Nanobody substitutions against a Stress responsive A/B Barrel Domain

An arginine on a strand of the target, a Stress responsive A/B Barrel Domain, marked this site: the starting nanobody hydrogen-bonded to it along a stretch of CDR3. All structures were modelled, so every binding effect here is a prediction, not a measurement.

Target: MIKHIVMWTLKEKAEGASKKENIAKMKAMLESLEDKIEEIKAFEVGVNYNDSKAAHDLLLYSEFEDKDALARYQVHPDHVKVAEFVRAVTEDRAVVDYQL

Starting nanobody: EVQVVESGGGLVQPGGSLRLSCAASGFTSSFRNILLGWYRQAPGNQHERVAIIGGDGATYYPDSVKGRFTISRDNAKNTGYLQMNSLKSEDTAVYYCATEDLYSPHYDNEYWGQGTQVTVSS

In silico complex, binder last:
């Protein structure tokens, strides 16, 4: 089982909307993928509640059967469409891919 | 500086074949982390994605080209390819190679070539 963990910091304003508005939209768009992409075994989107200098704004926790399933997820057209919005509204990301 | 250059376009009759090449250079990440796609644009239309390939070889095609187009990559040469078979007049477009670093910490991570013209006519 592959774990794919991503944390984002969003822009203060992008796509004609505030950070708060874009967090909500990005969460909804990411959550929509679970029903569209069969490779997804677990999928959770969390919004940060604790303001700090180390904080990110949004987290994805995801699970895939293996590295090939993660690769198929990444090329999936619905993922690519969501990634276009994510690219427009985010400043930075951090990624951890691991396997137990 | 990242550079993406397409080649292999041209004029071909319906039913013919072309092979496009995409030479990519200047990435600081491993090419295996680079998503590579082919897009096309006919005059007056938006870009249409026609093929995508991940660093490990996973691919996707829309129904409009599935079975006729094949994307491939050579990670040692930092090069992608699009084999286009059974070409139709509606495949006439400028074809663009686009790259995205899936693991870049920054979102200035997408690079496009200048395009290569494909014309299918009798």
């Amino acid at each position: 089982m592959i774990k794919h963990i991503v944390m984002w910091t969003l822009k203060e304003k992008a796509e004609g909307a505030s950070k708060k508005e874009n967090i909500a939209k990005m969460k909804a768009m990411l959550e929509s993928l679970e029903d569209k992409i069969e490779e997804i075994k677990a999928f959770e989107v969390g919004v940060n509640y604790n303001d700090s200098k180390a904080a990110h704004d949004l987290l994805l926790y995801s699970e895939f059967e293996d590295k090939d399933a993660l690769a198929r997820y990444q090329v999936h057209p619905d993922h690519v469409k969501v990634a276009e919005f994510v690219r427009a509204v985010t400043e930075d990301r951090a990624v951890v891919d691991y396997q137990l | 500086e990242v550079q993406v250059v397409e080649s292999g376009g041209g004029l071909v009759q319906p039913g013919g074949s072309l092979r496009l090449s995409c030479a990519a250079s200047g990435f600081t990440s491993s090419f295996r982390n680079i998503l590579l796609g082919w897009y096309r644009q006919a005059p007056g239309n938006q870009h249409e994605r026609v093929a995508i390939i991940g660093g490990d070889g996973a691919t996707y095609y829309p129904d409009s080209v599935k079975g006729r187009f094949t994307i491939s990559r050579d990670n040692a040469k930092n090069t992608g390819y699009l084999q286009m078979n059974s070409l139709k007049s509606e495949d006439t477009a400028v074809y663009y190679c686009a790259t995205e670093d899936l693991y870049s910490p920054h979102y200035d991570n997408e690079y496009w070539g200048q395009g290569t013209q494909v014309t299918v006519s009798s």

Numbering is sequential along each chain, and residues are the nanobody's unless labelled as the target's. CDR3 lay along that arginine, target R93, and reached the helix bearing target R87, while CDR2 faced helical residues from target D68 to V80. Each candidate was compared with its parent sequence, the best design up to that point.

The first candidate, I53L, changed a CDR2 residue that only grazed target V75. Predicted affinity decreased sharply, and no reliable pose emerged. So slight a contact did not explain this, though the branching of isoleucine may have supported the loop.

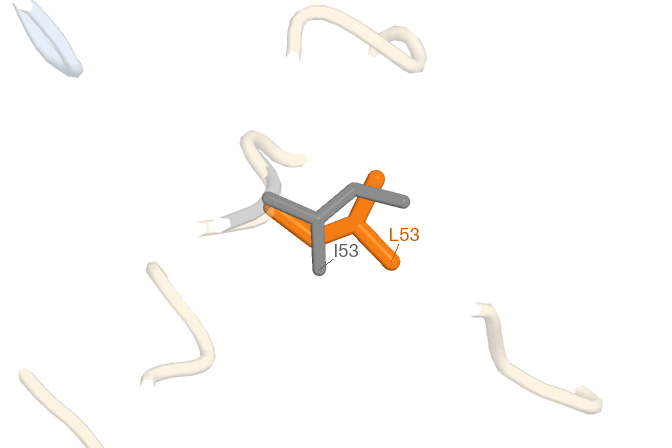
I53L, with no target residue near enough to draw; close-ups show old side chains in gray, new ones in orange and target residues in blue. These views use one predicted model apiece and draw its polar contacts as dashes; the text follows the consensus of the predictions, so the two can differ.

E100W replaced a CDR3 glutamate that formed a salt bridge with target R87. It was predicted to be very harmful. The complex could not be modelled with confidence, plausibly because a bulky neutral ring had replaced a charge partner.

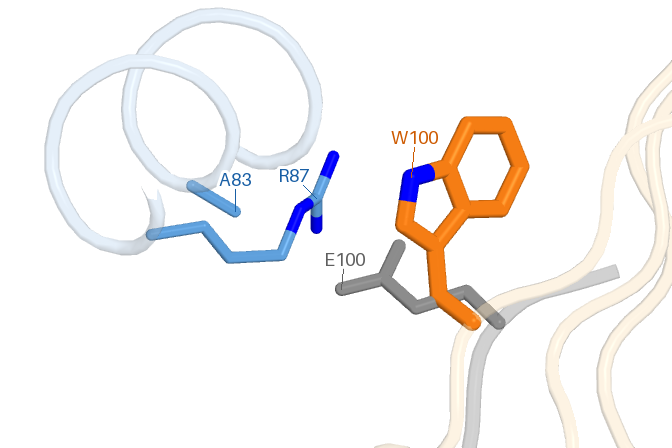
E100W with target A83 and R87.

L102D+Y107D altered two CDR3 residues. L102 had rested against target Q74, its backbone bonded to target R93; Y107 had contacted target W8, V86, R87, T90 and R93, hydrogen-bonding to the first and last. Predicted affinity decreased. In a shifted pose, D102 hydrogen-bonded to target Q74 and paired with target R93, but D107 found no lasting partner and E100 lost its salt bridge. The added charges probably favored a different, poorer fit, although neither was tested alone.

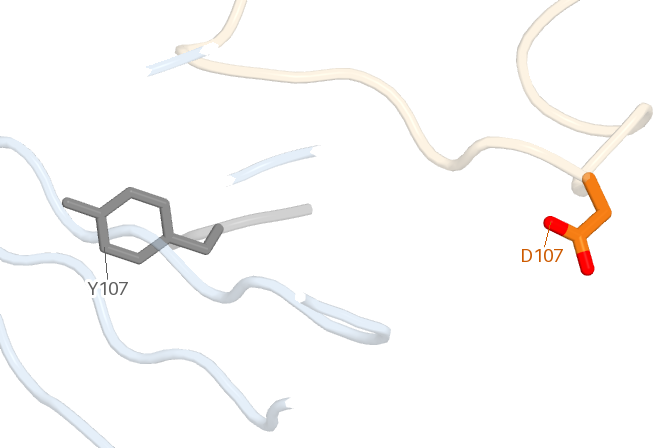
Y107D, with the old binder laid onto the new pose and no target residue near enough to draw.

Y60P+Y103D removed two tyrosines: Y60 in CDR2 lay against target P77, while Y103 in CDR3 hydrogen-bonded to target Q74 and D97 and covered target V95. The pair was predicted to be very harmful, and gave no dependable pose. Backbone strain from proline or an acid facing target D97 could each have been responsible.

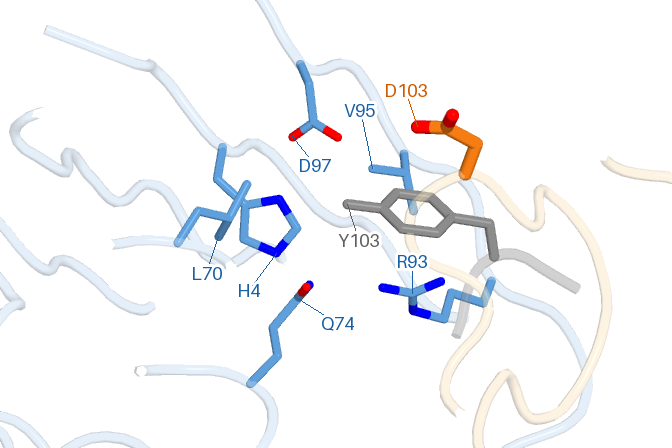
Y103D with target H4, L70, Q74, R93, V95 and D97.

D56R reversed a CDR2 charge that sat near the likewise negative target D68. Predicted affinity increased, and this became the parent sequence. R56 formed a salt bridge with target D68 and lay along target K67 and A71, apparently turning repulsion into attraction.

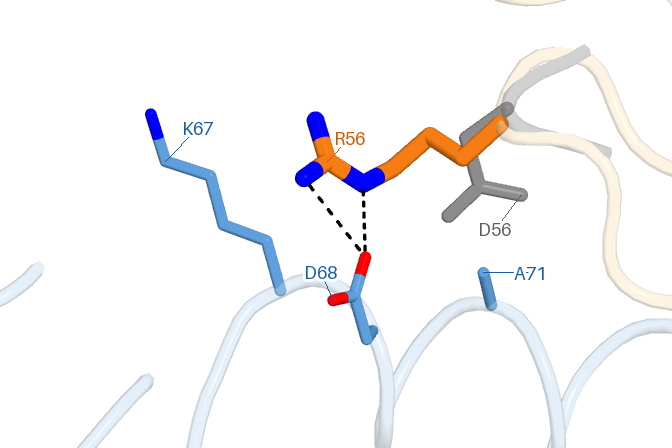
D56R with target K67, D68 and A71.

Y107N exchanged the ring lodged among target W8, V86, R87, T90 and R93 for a small amide. It was predicted to be harmless but offered no clear gain and was not kept. N107 hydrogen-bonded to the backbone of target R87, T90 and E91, and N109 settled against target R87. These contacts seemingly compensated for the ring.

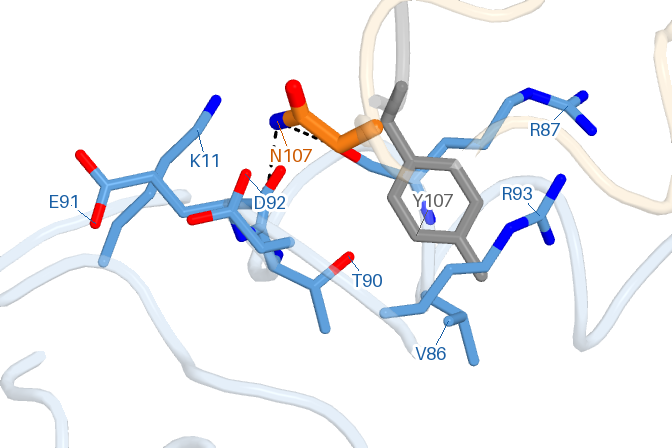
Y107N with target K11, V86, R87, T90, E91, D92 and R93.

In CDR3, H106S+E110R replaced a histidine hydrogen-bonded to target D92 and a glutamate paired with target R87. The combination was predicted to be helpful and was carried forward. S106 made no stable contact, while R110 bridged to target E84 and still leaned on target R87 despite their like charges. N109 and the Y107 backbone also gained hydrogen bonds to target R87. This network may explain the gain, but neither substitution was isolated.

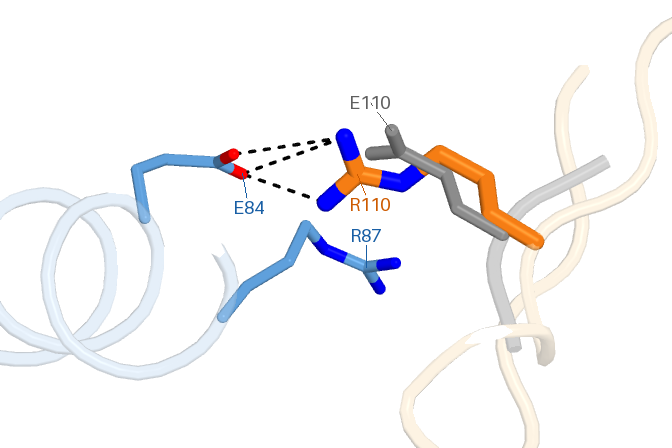
E110R with target E84 and R87.

N109H changed the asparagine now bonded to target R87. A large decrease in predicted affinity followed. H109 had no steady partner, the Y107 backbone bond and R110 packing at target R87 disappeared, and framework R49 lost its salt bridge to target E84. The small amide appeared to organize its neighbors.

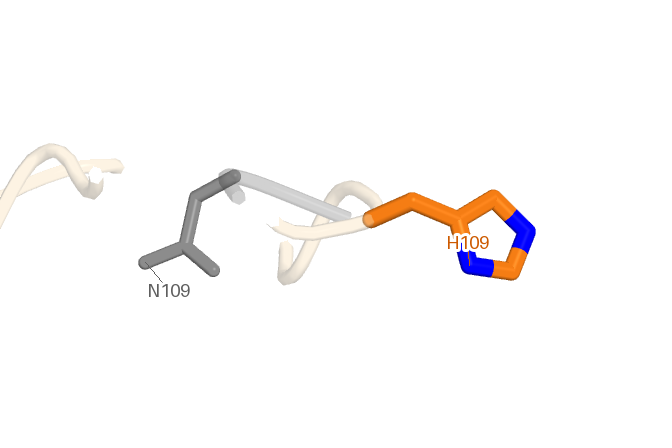
N109H, with the old binder laid onto the new pose and no target residue near enough to draw.

N109E put an acid in place of the same hydrogen-bond partner of target R87. It was predicted to be very harmful. E109 scarcely brushed that arginine, suggesting that length and bonding geometry mattered more than opposite charge.

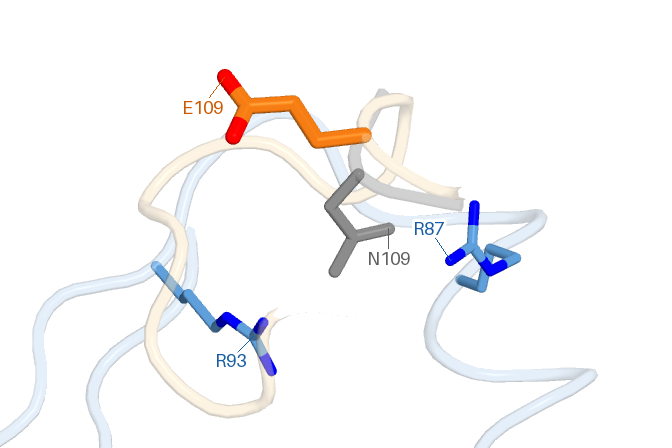
N109E with target R87 and R93.

S104G removed the side chain from a CDR3 residue whose backbone bonded to target R93. Predicted affinity decreased steeply. That bond survived and S106 gained contacts with target T90 and D92, but P105 lost its backbone pairing with target R93 and Y107 left target W8. Glycine probably loosened the loop.

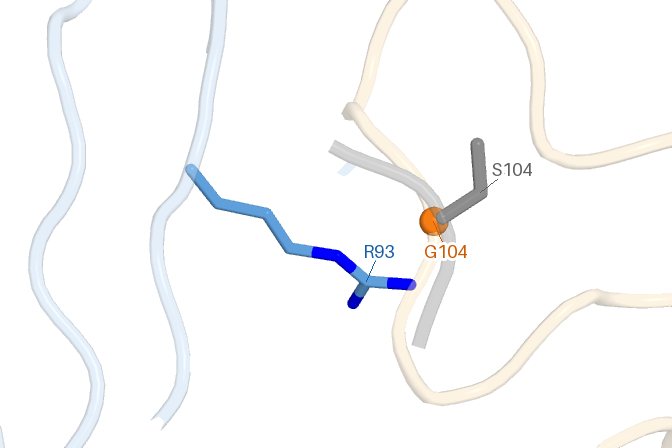
S104G with target R93.

Y103W enlarged the ring that covered target V95 and bonded to target Q74 and D97. The substitution was predicted to be very harmful. No trustworthy pose was found; the indole may have been too large, and it lacked the tyrosine hydroxyl.

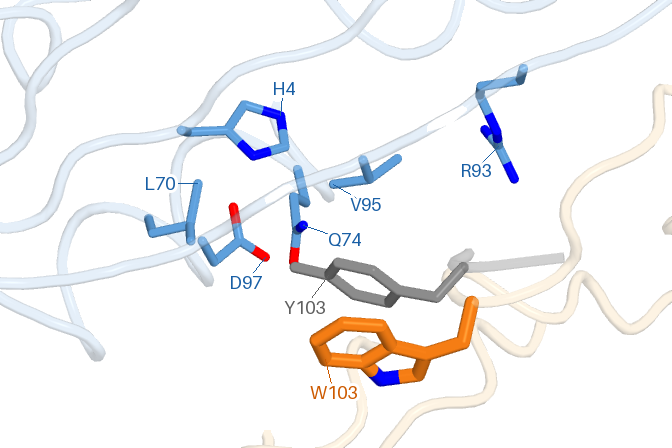
Y103W with target H4, L70, Q74, R93, V95 and D97.

T59V+R110Y changed a CDR2 threonine that skimmed target V75 and the arginine paired with target E84. Predicted affinity decreased. V59 remained peripheral and Y110 lay against target R87, but the salt bridge was gone, as were the bonds from Y107 and N109 to target R87. Those losses suggested position 110 as the cause without clearing V59.

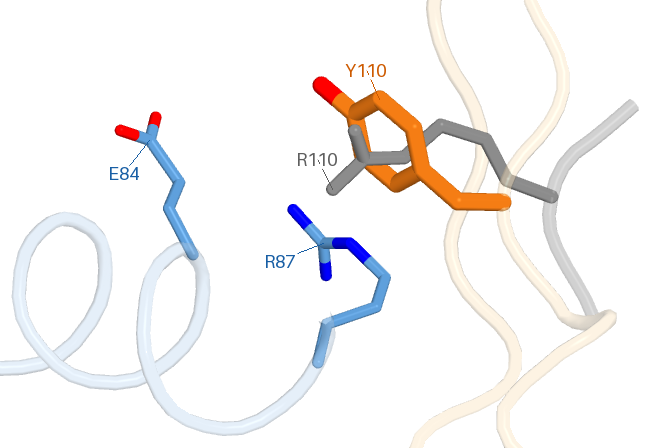
R110Y with target E84 and R87.

Y103A cut away the ring that met target Q74, V95 and D97. The predicted decrease in affinity was large. A103 held no persistent contact, L102 came off target Q74, and D101 lost its backbone bond to target R93, so the tyrosine likely helped seat the surrounding loop.

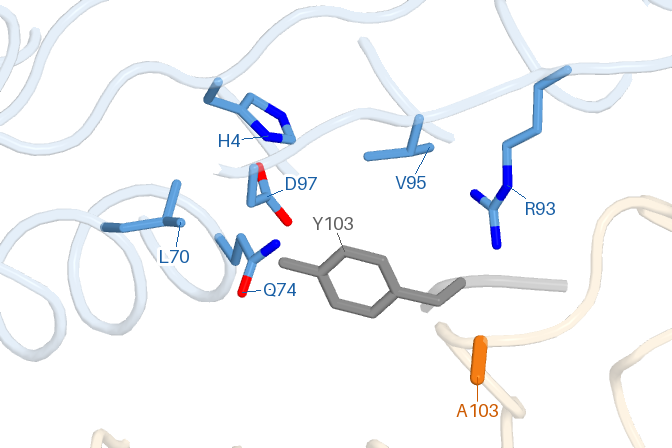
Y103A with target H4, L70, Q74, R93, V95 and D97.

L35W enlarged a CDR1 residue at the edge of contact with target V75. It was predicted to be very harmful. W35 reached target Q74, V75 and V80, but L102 lost its hold on target Q74. The added bulk may have crowded CDR3.

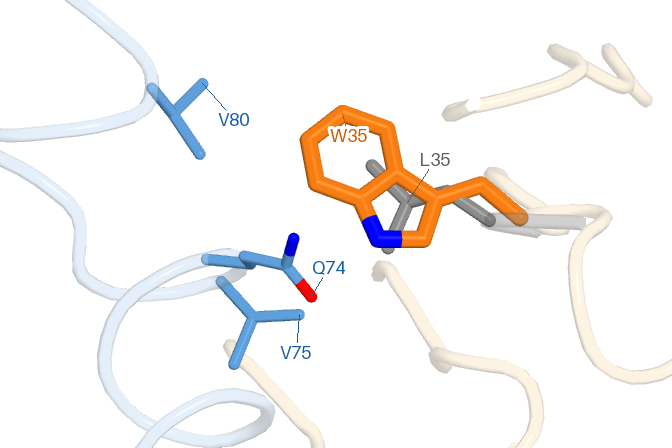
L35W with target Q74, V75 and V80.

Y103F removed only the hydroxyl from the tyrosine bonded to target Q74 and D97. Predicted affinity decreased greatly, and the pose became uncertain. Because the ring was retained, this was the clearest sign that the hydroxyl's hydrogen bonds mattered.

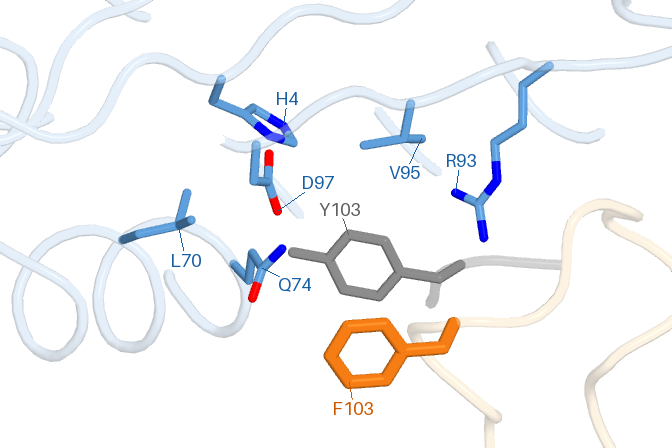
Y103F with target H4, L70, Q74, R93, V95 and D97.

Y103R placed a positive charge where tyrosine had engaged target Q74, V95 and D97. This candidate was predicted to be very harmful. R103 formed a salt bridge with target D97, but neither it nor L102 held target Q74. A charge pair apparently could not replace the combined packing and hydrogen bonding.

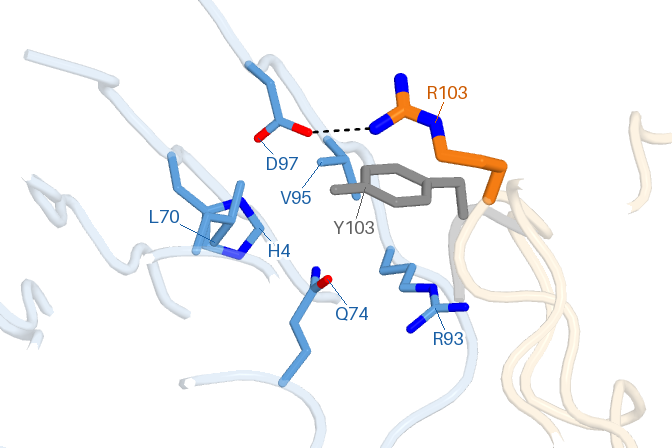
Y103R with target H4, L70, Q74, R93, V95 and D97.

Y60W+R110T altered the ring on target P77 and the arginine bridging to target E84. Predicted affinity decreased sharply. W60 stayed on target P77, and T110 hydrogen-bonded to target R87 while Y107 and N109 lost their bonds to it. That exchange and the missing salt bridge were plausible causes, as was the larger ring.

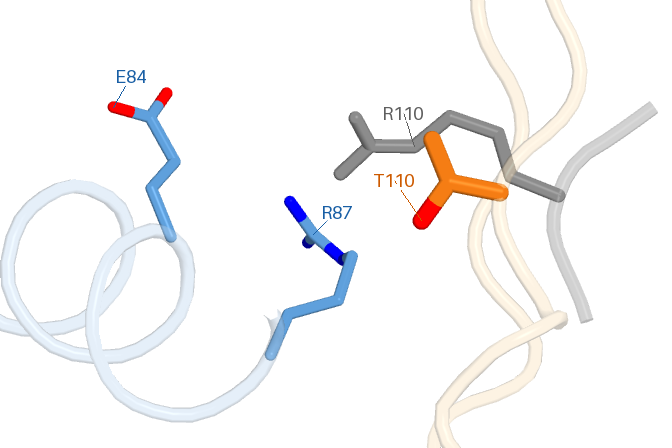
R110T with target E84 and R87.

T59A shortened the threonine that lightly touched target V75. It was predicted to be helpful and entered the parent sequence. A59 made no steady contact; R56 added packing against target D68, while R49 lost its bridge to target E84. The contacts did not clearly explain the gain, though CDR2 may have settled more comfortably.

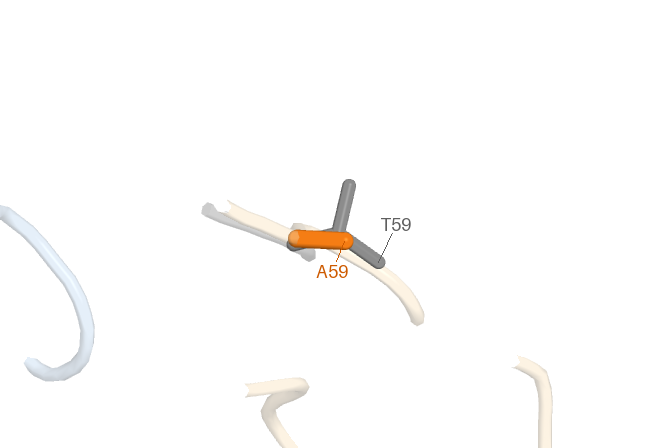
T59A, with no target residue near enough to draw.

G54V+R56F replaced a CDR2 glycine just within reach of target V75 and the arginine paired with target D68. Predicted affinity decreased. V54 packed against target A71 and V75 and R49 regained its bridge, but F56 touched only target K67, and L102 left target Q74. The extra hydrophobic contact seemingly did not repay these losses, and the two effects could not be separated.

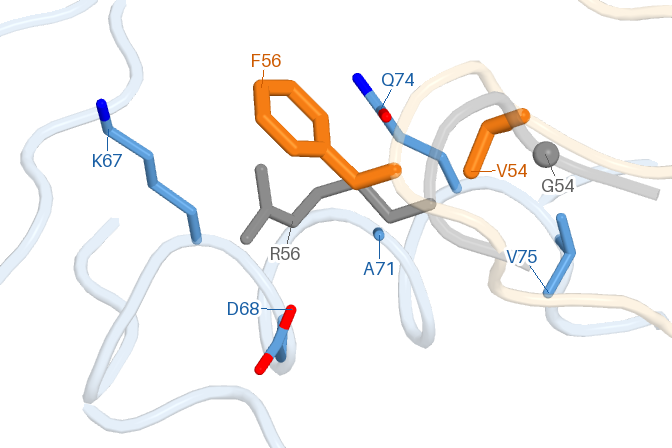
G54V+R56F with target K67, D68, A71, Q74 and V75.

The best design carried D56R+T59A+H106S+E110R, with a confidently modelled interface and a large increase in predicted affinity over the start.

Final nanobody: EVQVVESGGGLVQPGGSLRLSCAASGFTSSFRNILLGWYRQAPGNQHERVAIIGGRGAAYYPDSVKGRFTISRDNAKNTGYLQMNSLKSEDTAVYYCATEDLYSPSYDNRYWGQGTQVTVSS

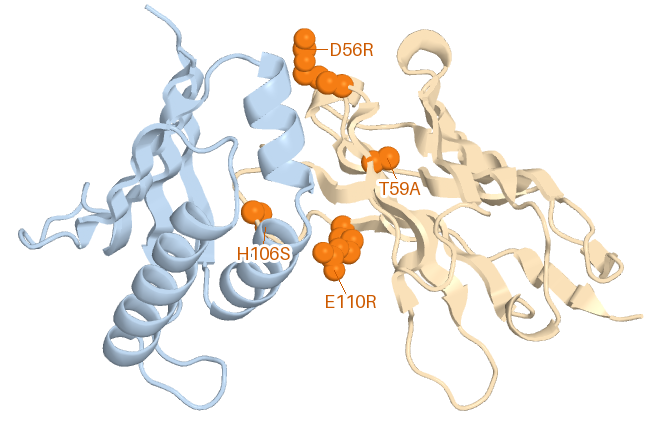
The final complex, with the target pale blue, the binder pale orange and side chains that differ from the start as orange spheres.

The predictions favored a CDR3 whose backbone at 101, 102, 104 and 105 stayed bonded to target R93, with serine rather than glycine at 104. Position 103 called for tyrosine, ring and hydroxyl together, against target Q74, V95 and D97. Target R87 was best served by E100 and N109, while 107 accepted either tyrosine packing or asparagine hydrogen bonds.

Along the helices, the predictions favored arginine at 56 facing target D68 and a small residue at 59. They also supported arginine at 110 facing target E84, serine at 106 and tyrosine at 60 on target P77, though these positions were changed only in pairs. They argued against tryptophan at 35 or 100, leucine at 53, acids at 102 and 107 together, and new contacts gained at the cost of those with target Q74, R87 or R93.